The target was 5-hydroxyisourate hydrolase from a basidiomycete fungus, an enzyme of uric acid breakdown. Its site consisted of a short stretch of strand and a neighbouring loop, and the binder was a nanobody of 113 residues.

Target sequence: MPPARPPQSPITCHVLDSTSGKPAPDMRIRLDRLNTTGFVLQSQGVTDNDGRCSTLLPPGTVLEVGIFKITFFTSEYFTKRGILSFYPFVEIPFEVKSAEEHYHIPCLLSPYSYTTYRGS

Starting nanobody: EVQLVESGGGVVQPGGSLRLSCVASRIGYKLGIVAWYRQTPGNQRDWLATIMSGGSTGYADSVKGRFTVSRDNAKNTVYLQMNSLRPEDTALYYCRDFINDYWGQGTLVTVSS

Predicted starting complex, target first:
Amino acid sequence: MPPARPPQSPITCHVLDSTSGKPAPDMRIRLDRLNTTGFVLQSQGVTDNDGRCSTLLPPGTVLEVGIFKITFFTSEYFTKRGILSFYPFVEIPFEVKSAEEHYHIPCLLSPYSYTTYRGS
Amino acid sequence: EVQLVESGGGVVQPGGSLRLSCVASRIGYKLGIVAWYRQTPGNQRDWLATIMSGGSTGYADSVKGRFTVSRDNAKNTVYLQMNSLRPEDTALYYCRDFINDYWGQGTLVTVSS
Repeated sequence: MPPARPPQSPITCHVLDSTSGKPAPDMRIRLDRLNTTGFVLQSQGVTDNDGRCSTLLPPGTVLEVGIFKITFFTSEYFTKRGILSFYPFVEIPFEVKSAEEHYHIPCLLSPYSYTTYRGS
Repeated sequence: EVQLVESGGGVVQPGGSLRLSCVASRIGYKLGIVAWYRQTPGNQRDWLATIMSGGSTGYADSVKGRFTVSRDNAKNTVYLQMNSLRPEDTALYYCRDFINDYWGQGTLVTVSS
């Protein structure tokens, strides 16, 4: 039994294309943190073949407490696939209250709706 | 478009210290979250330390207590202070900026008597 997990990125996300029931690969992702002047870019990434982005922050990073936002560039994704869609992008703000916790932000996506929840 | 530049590498005896610096080549490019990595021949790059824009830090177990990452936002510079150096710390050291996933060319650290 392994004694400890390797360090993990403290913020991850996952996109499922609910019209097909399959992952949404190649979607651009942006991570921002709120400060006194507004949301400021922290990191960018792209979803992999499993629809996941786990490279937004280095593994083992201790998060700063505060409000973050993940932006999913959903219109780009659908446009490349010839699909009409409603949202230009999807923004999901969330609050980091404990620097030691992992935050997983799923996006269940269709052309005209989305759902998110606090994942694990 | 932007290159990161590491400096401060060199040859040092075991038990010695070095301070590495990481800067951006373009005037006006503000470093965001920065992490340090190292690479030995034939191996993948190993994560060592991260500093967030607000100064929060994290370290790999292999360097915890010996290495300290810090930043001077007025100089737009990130540092890696390396103390109690060992021969196994010999490697090419890289910094990485997470805003646009820029890397530097690396600075060589050699720990030998």

Every structure and every effect on binding described here came from prediction, and none was measured. Residues are numbered sequentially along each chain, without an antibody numbering scheme.

In the starting model, the target's strand residues L41, Q42 and Q44 faced the nanobody's CDR3, with I99 next to L41 and N100 hydrogen bonded to Q44. The target's loop, from L56 to E64, ran past F98 of CDR3, I33 of CDR1, the framework residue W47 and much of CDR2. Each trial made one replacement in the nanobody and was compared with the running best, initially this starting design.

Trial 1 made the replacement T50->I in CDR2, and the variant ranked far worse. The threonine had rested against the target's P58 and T61, whereas the isoleucine variant could not be placed reliably on the target. Both side chains branch close to the backbone, but isoleucine is larger and has no hydroxyl, so either crowding or lost polarity may have been responsible.

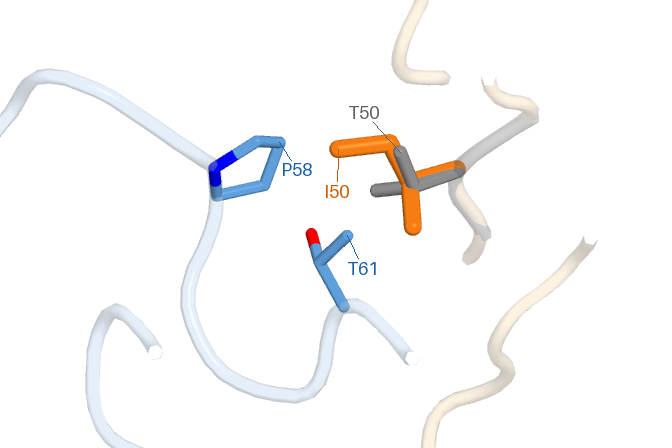
T50->I laid onto the earlier pose near P58 and T61, with the old side chain gray, the new one orange and target residues blue. Each close-up shows one of several predicted models, with close polar atoms joined by dashes; only those that persist from model to model count as bonds in the text.

In trial 2, F98->W in CDR3 made predicted binding much weaker. The phenylalanine ring had lain against the target's L56, L57 and P58, a nonpolar patch well suited to an aromatic group. With tryptophan, no trustworthy complex emerged. Presumably the space that held a single ring could not take a fused pair.

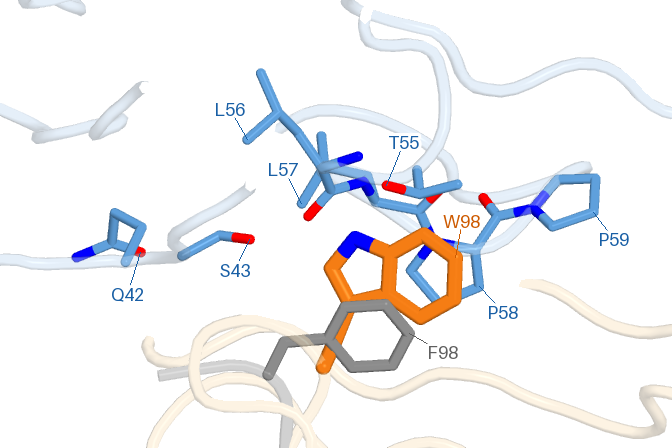
F98->W laid onto the earlier pose, with the target's Q42, S43 and T55 through P59.

Trial 3 tried G58->S in CDR2, which ranked better. Glycine had only grazed the target's G60 and V62. Serine settled against T61 and V62 and formed a hydrogen bond to the V62 backbone. Elsewhere, the nanobody's W47 lost contact with P59, and its M52 with T61 and L63. The new bond probably outweighed these losses, since an exposed loop backbone offers ready partners to a small polar residue. S58 was carried forward in the running best.

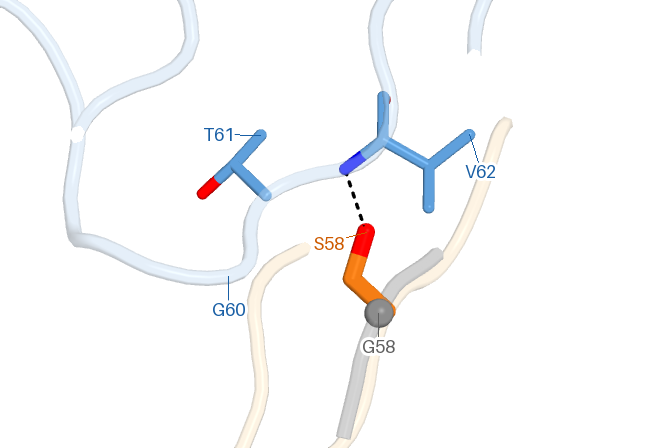
G58->S beside the target's G60, T61 and V62.

With S58->R in trial 4, predicted affinity was far lower. The serine's fit against the target's T61 and V62, including its hydrogen bond, gave way to an uncertain binding arrangement. Arginine can donate hydrogen bonds too, but it does so from the end of a long chain, which likely made it a poor substitute so near the loop.

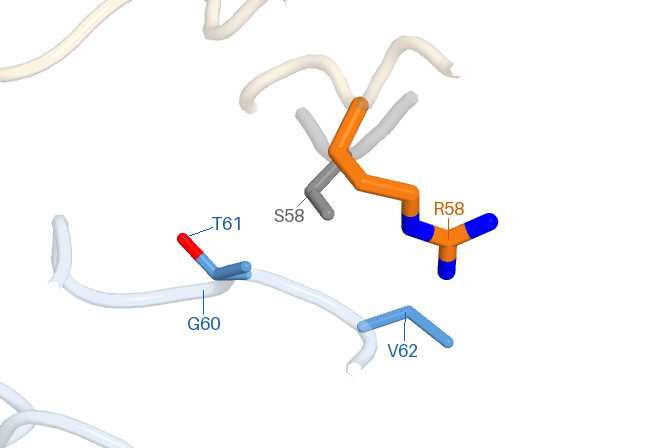
S58->R with the target's G60, T61 and V62.

The replacement in trial 5, I33->S in CDR1, scored below the running best. Isoleucine had made a hydrophobic contact with the target's L57, and serine exchanged it for a hydrogen bond to Q42. The nanobody's S53 also bonded to Q42, and its M52 gained contact with T61 and F68. These additions apparently did not make up for uncovering a leucine, so I33 stayed.

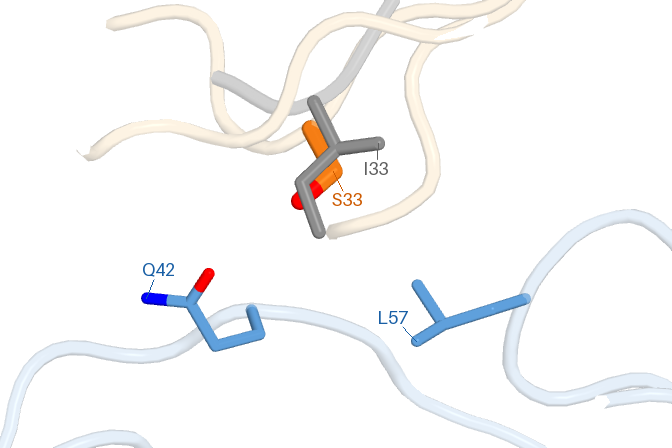
I33->S near the target's Q42 and L57.

Trial 6 introduced M52->N in CDR2, and predicted binding was much weaker. Methionine had leaned on the target's E64, but the asparagine variant had no dependable pose. A long, flexible, nonpolar side chain can mould itself to the carbon stem of a glutamate, and a short amide may have been unable to cover the same surface.

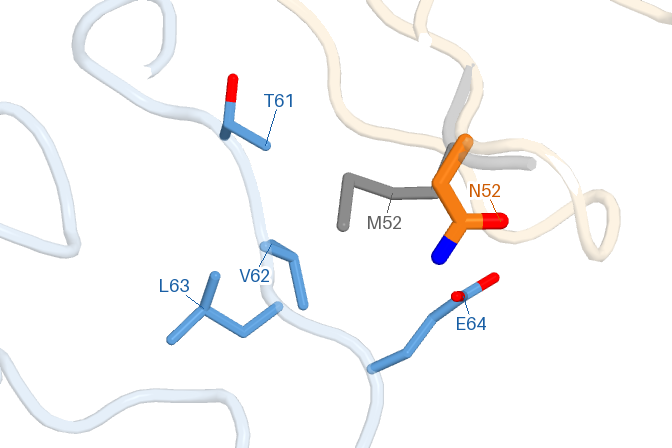
M52->N laid onto the earlier pose, with the target's T61, V62, L63 and E64.

Trial 7 tested S58->L, which ranked far worse. Leucine had no hydroxyl with which to keep the serine's bond to the target's V62 backbone, and the model could not settle on a complex. Together with glycine and arginine, this suggested that the position rewarded a small hydrogen-bonding group and had little room for bulk, whether charged or oily.

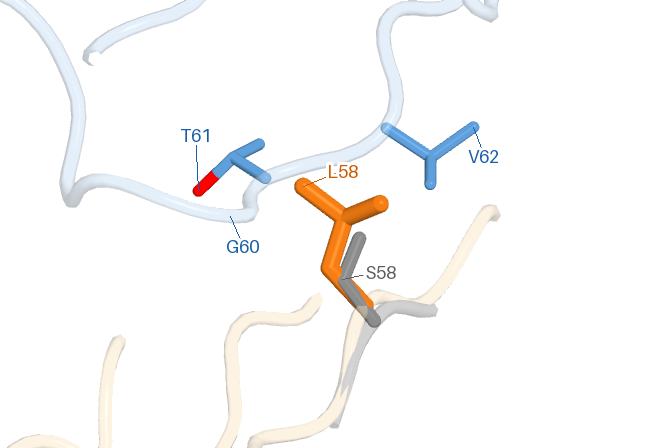
S58->L laid onto the earlier pose, with the target's G60, T61 and V62.

In trial 8, S53->A in CDR2 scored far below the running best. The serine had made only glancing contact with the target's Q42 and E64, yet removing its hydroxyl left the nanobody's placement in doubt. The contacts did not explain so large an effect. The hydroxyl may have helped to shape CDR2 itself.

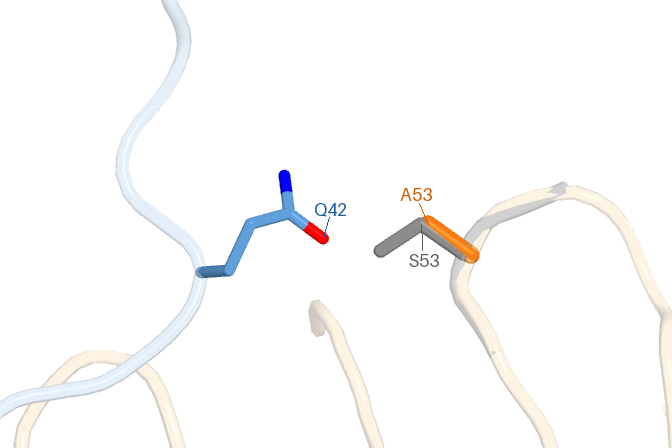
S53->A near the target's Q42.

Predicted affinity was far lower after S56->E, the CDR2 replacement in trial 9. Serine had sat against the target's E64 and held it through a backbone hydrogen bond, while the glutamate variant yielded no convincing pose. Repulsion between two neighbouring negative charges was a plausible cause.

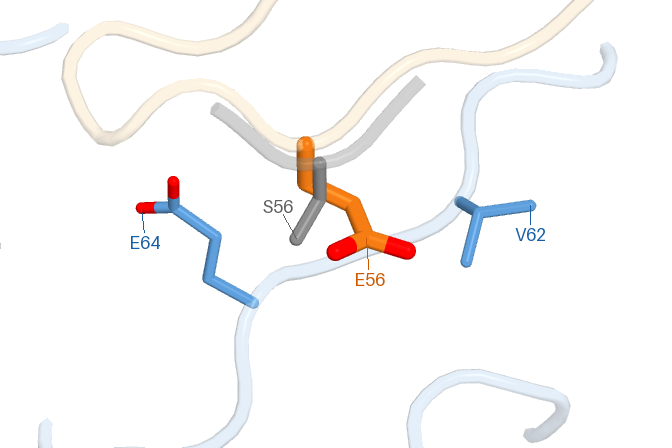
S56->E with the target's V62 and E64.

Trial 10 made the replacement N100->Y in CDR3, and it ranked worse. In the running best, the asparagine only brushed the target's Q44. Tyrosine made fuller contact with that glutamine, and the nanobody's S53 gained a hydrogen bond to Q42. These contacts did not account for the decline, a reminder that touching more of a target need not improve a design.

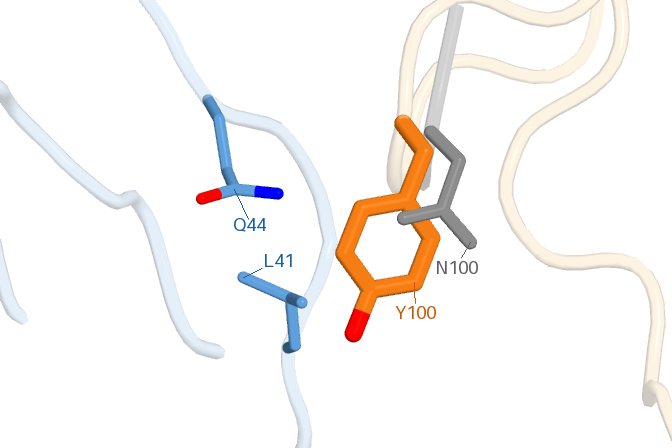
N100->Y beside the target's L41 and Q44.

For I99->T in CDR3, trial 11 found predicted binding about unchanged. Isoleucine had rested on the target's L41 and made a backbone hydrogen bond to Q44. Threonine kept the L41 contact and gave up the Q44 bond, instead touching Q42 and bonding to its backbone. The nanobody's I33 also lost contact with L57. Gains and losses seemed to cancel, and the running best kept I99.

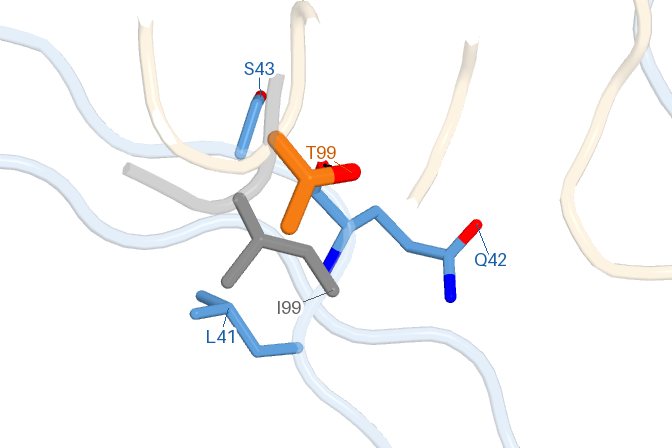
I99->T with the target's L41, Q42 and S43.

In trial 12, I99->A scored above the running best. Alanine preserved both the contact with the target's L41 and the backbone bond to Q44, and it added a backbone-to-backbone hydrogen bond with Q42. Elsewhere in the nanobody, M52 regained L63 and S53 bonded to Q42, while T50 lost contact with P58. The smaller side chain probably let CDR3 come near enough to pair with the target's strand. A99 joined S58 in the new running best.

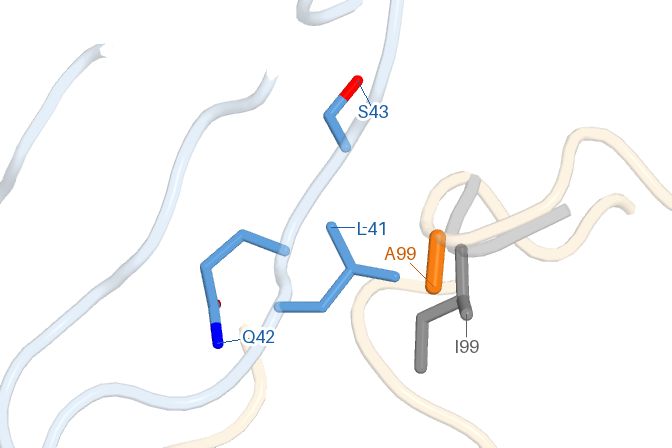
I99->A with the target's L41, Q42 and S43.

Trial 13 tried S53->W, and predicted binding was much weaker. The serine by then had a hydrogen bond to the target's Q42. Tryptophan lost that bond and scarcely reached E64, and the nanobody's S58 slipped out of contact with V62. Since both a smaller and a larger residue had fared badly here, the serine's hydroxyl may have mattered more than size alone.

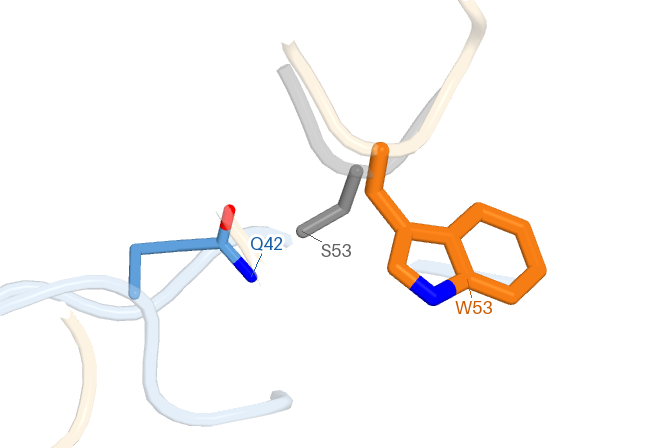
S53->W near the target's Q42.

The replacement A99->W ranked far worse in trial 14. Alanine had lain close to the target's L41, with backbone bonds to Q42 and Q44, and no reliable pose was found once tryptophan took its place. The large ring system likely held CDR3 away from the strand.

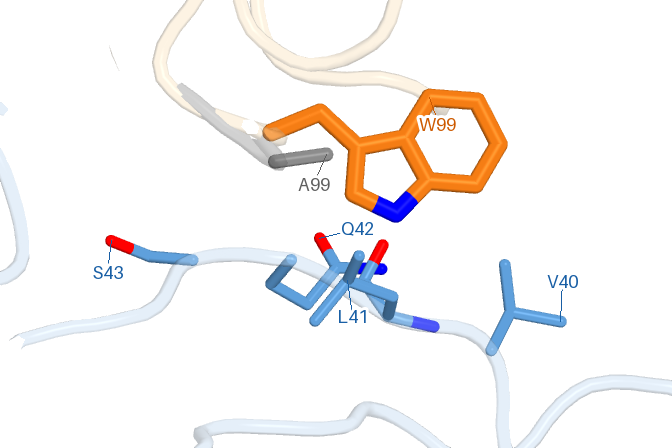
A99->W with the target's V40, L41, Q42 and S43.

Trial 15 tested A99->S, which scored about level with the running best. Serine retained the alanine's contacts with the target's L41, Q42 and Q44 and added a hydrogen bond to the L41 backbone. However, the nanobody's S53 lost its bond to Q42, and its S58 lost contact with V62. Small size appeared to count for more than polarity at this position, and A99 remained.

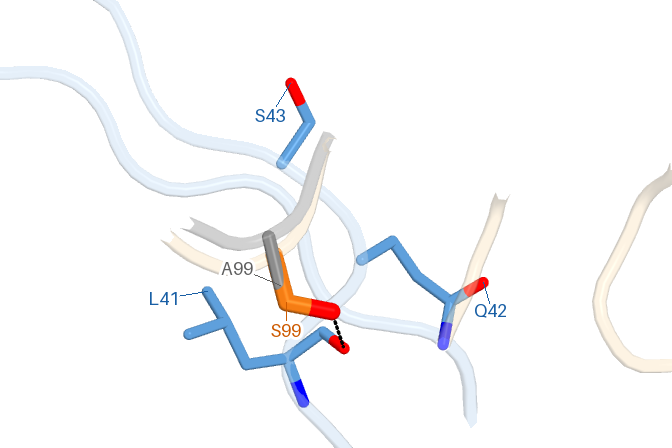
A99->S with the target's L41, Q42 and S43.

In trial 16, S56->R gave higher predicted affinity. Serine had touched the target's E64 and bonded to it through both backbone and side chain. Arginine kept the backbone bond and the contact, and also lay along V62, although the side-chain bond disappeared, as did the bond from the nanobody's S53 to Q42. Its long stem covered more of the loop, and a positive charge near E64 may have helped, which would fit the result with glutamate. No salt bridge was seen, however. R56 was carried forward.

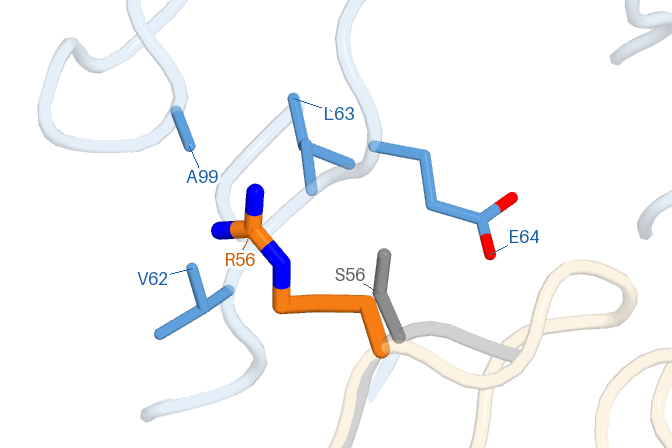
S56->R with the target's V62, L63, E64 and A99.

The best design overall combined G58->S, I99->A and S56->R. It ranked far better than the starting nanobody, and its interface was predicted with confidence.

Final nanobody: EVQLVESGGGVVQPGGSLRLSCVASRIGYKLGIVAWYRQTPGNQRDWLATIMSGGRTSYADSVKGRFTVSRDNAKNTVYLQMNSLRPEDTALYYCRDFANDYWGQGTLVTVSS

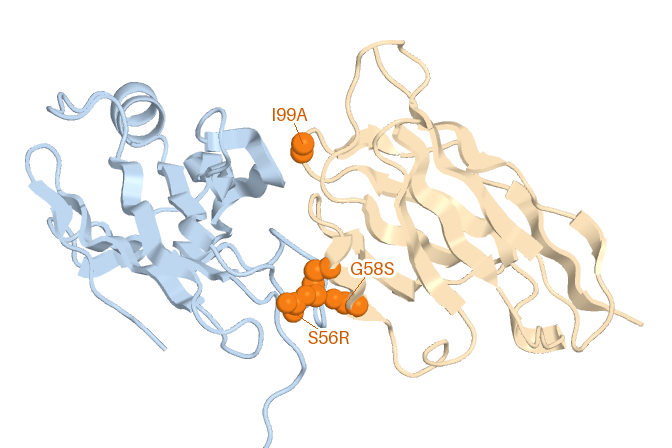
The final complex, with the target pale blue, the nanobody pale orange and the side chains that differ from the start as orange spheres.

Taken together, the predictions favored a binder that reached the target's backbone with small residues and covered the nonpolar patch in between. At the strand from L41 to Q44, they favored alanine at nanobody position 99, with serine about as good. Over the target's L56, L57 and P58, they favored keeping the hydrophobic F98 and I33, with W47 alongside at P58 and G60.

Along the target's T61 to E64, the predictions favored the hydroxyls of nanobody T50 and S58, the flexible nonpolar M52, and arginine at position 56, where the backbone joined those of G54 and G55 in bonding to E64. They also favored retaining S53 and N100, for reasons the contacts left unclear. They disfavored a negative charge beside the target's E64, short polar residues at nanobody positions 33 and 52, and the bulkier side chains tried at positions 50, 53, 58, 98, 99 and 100.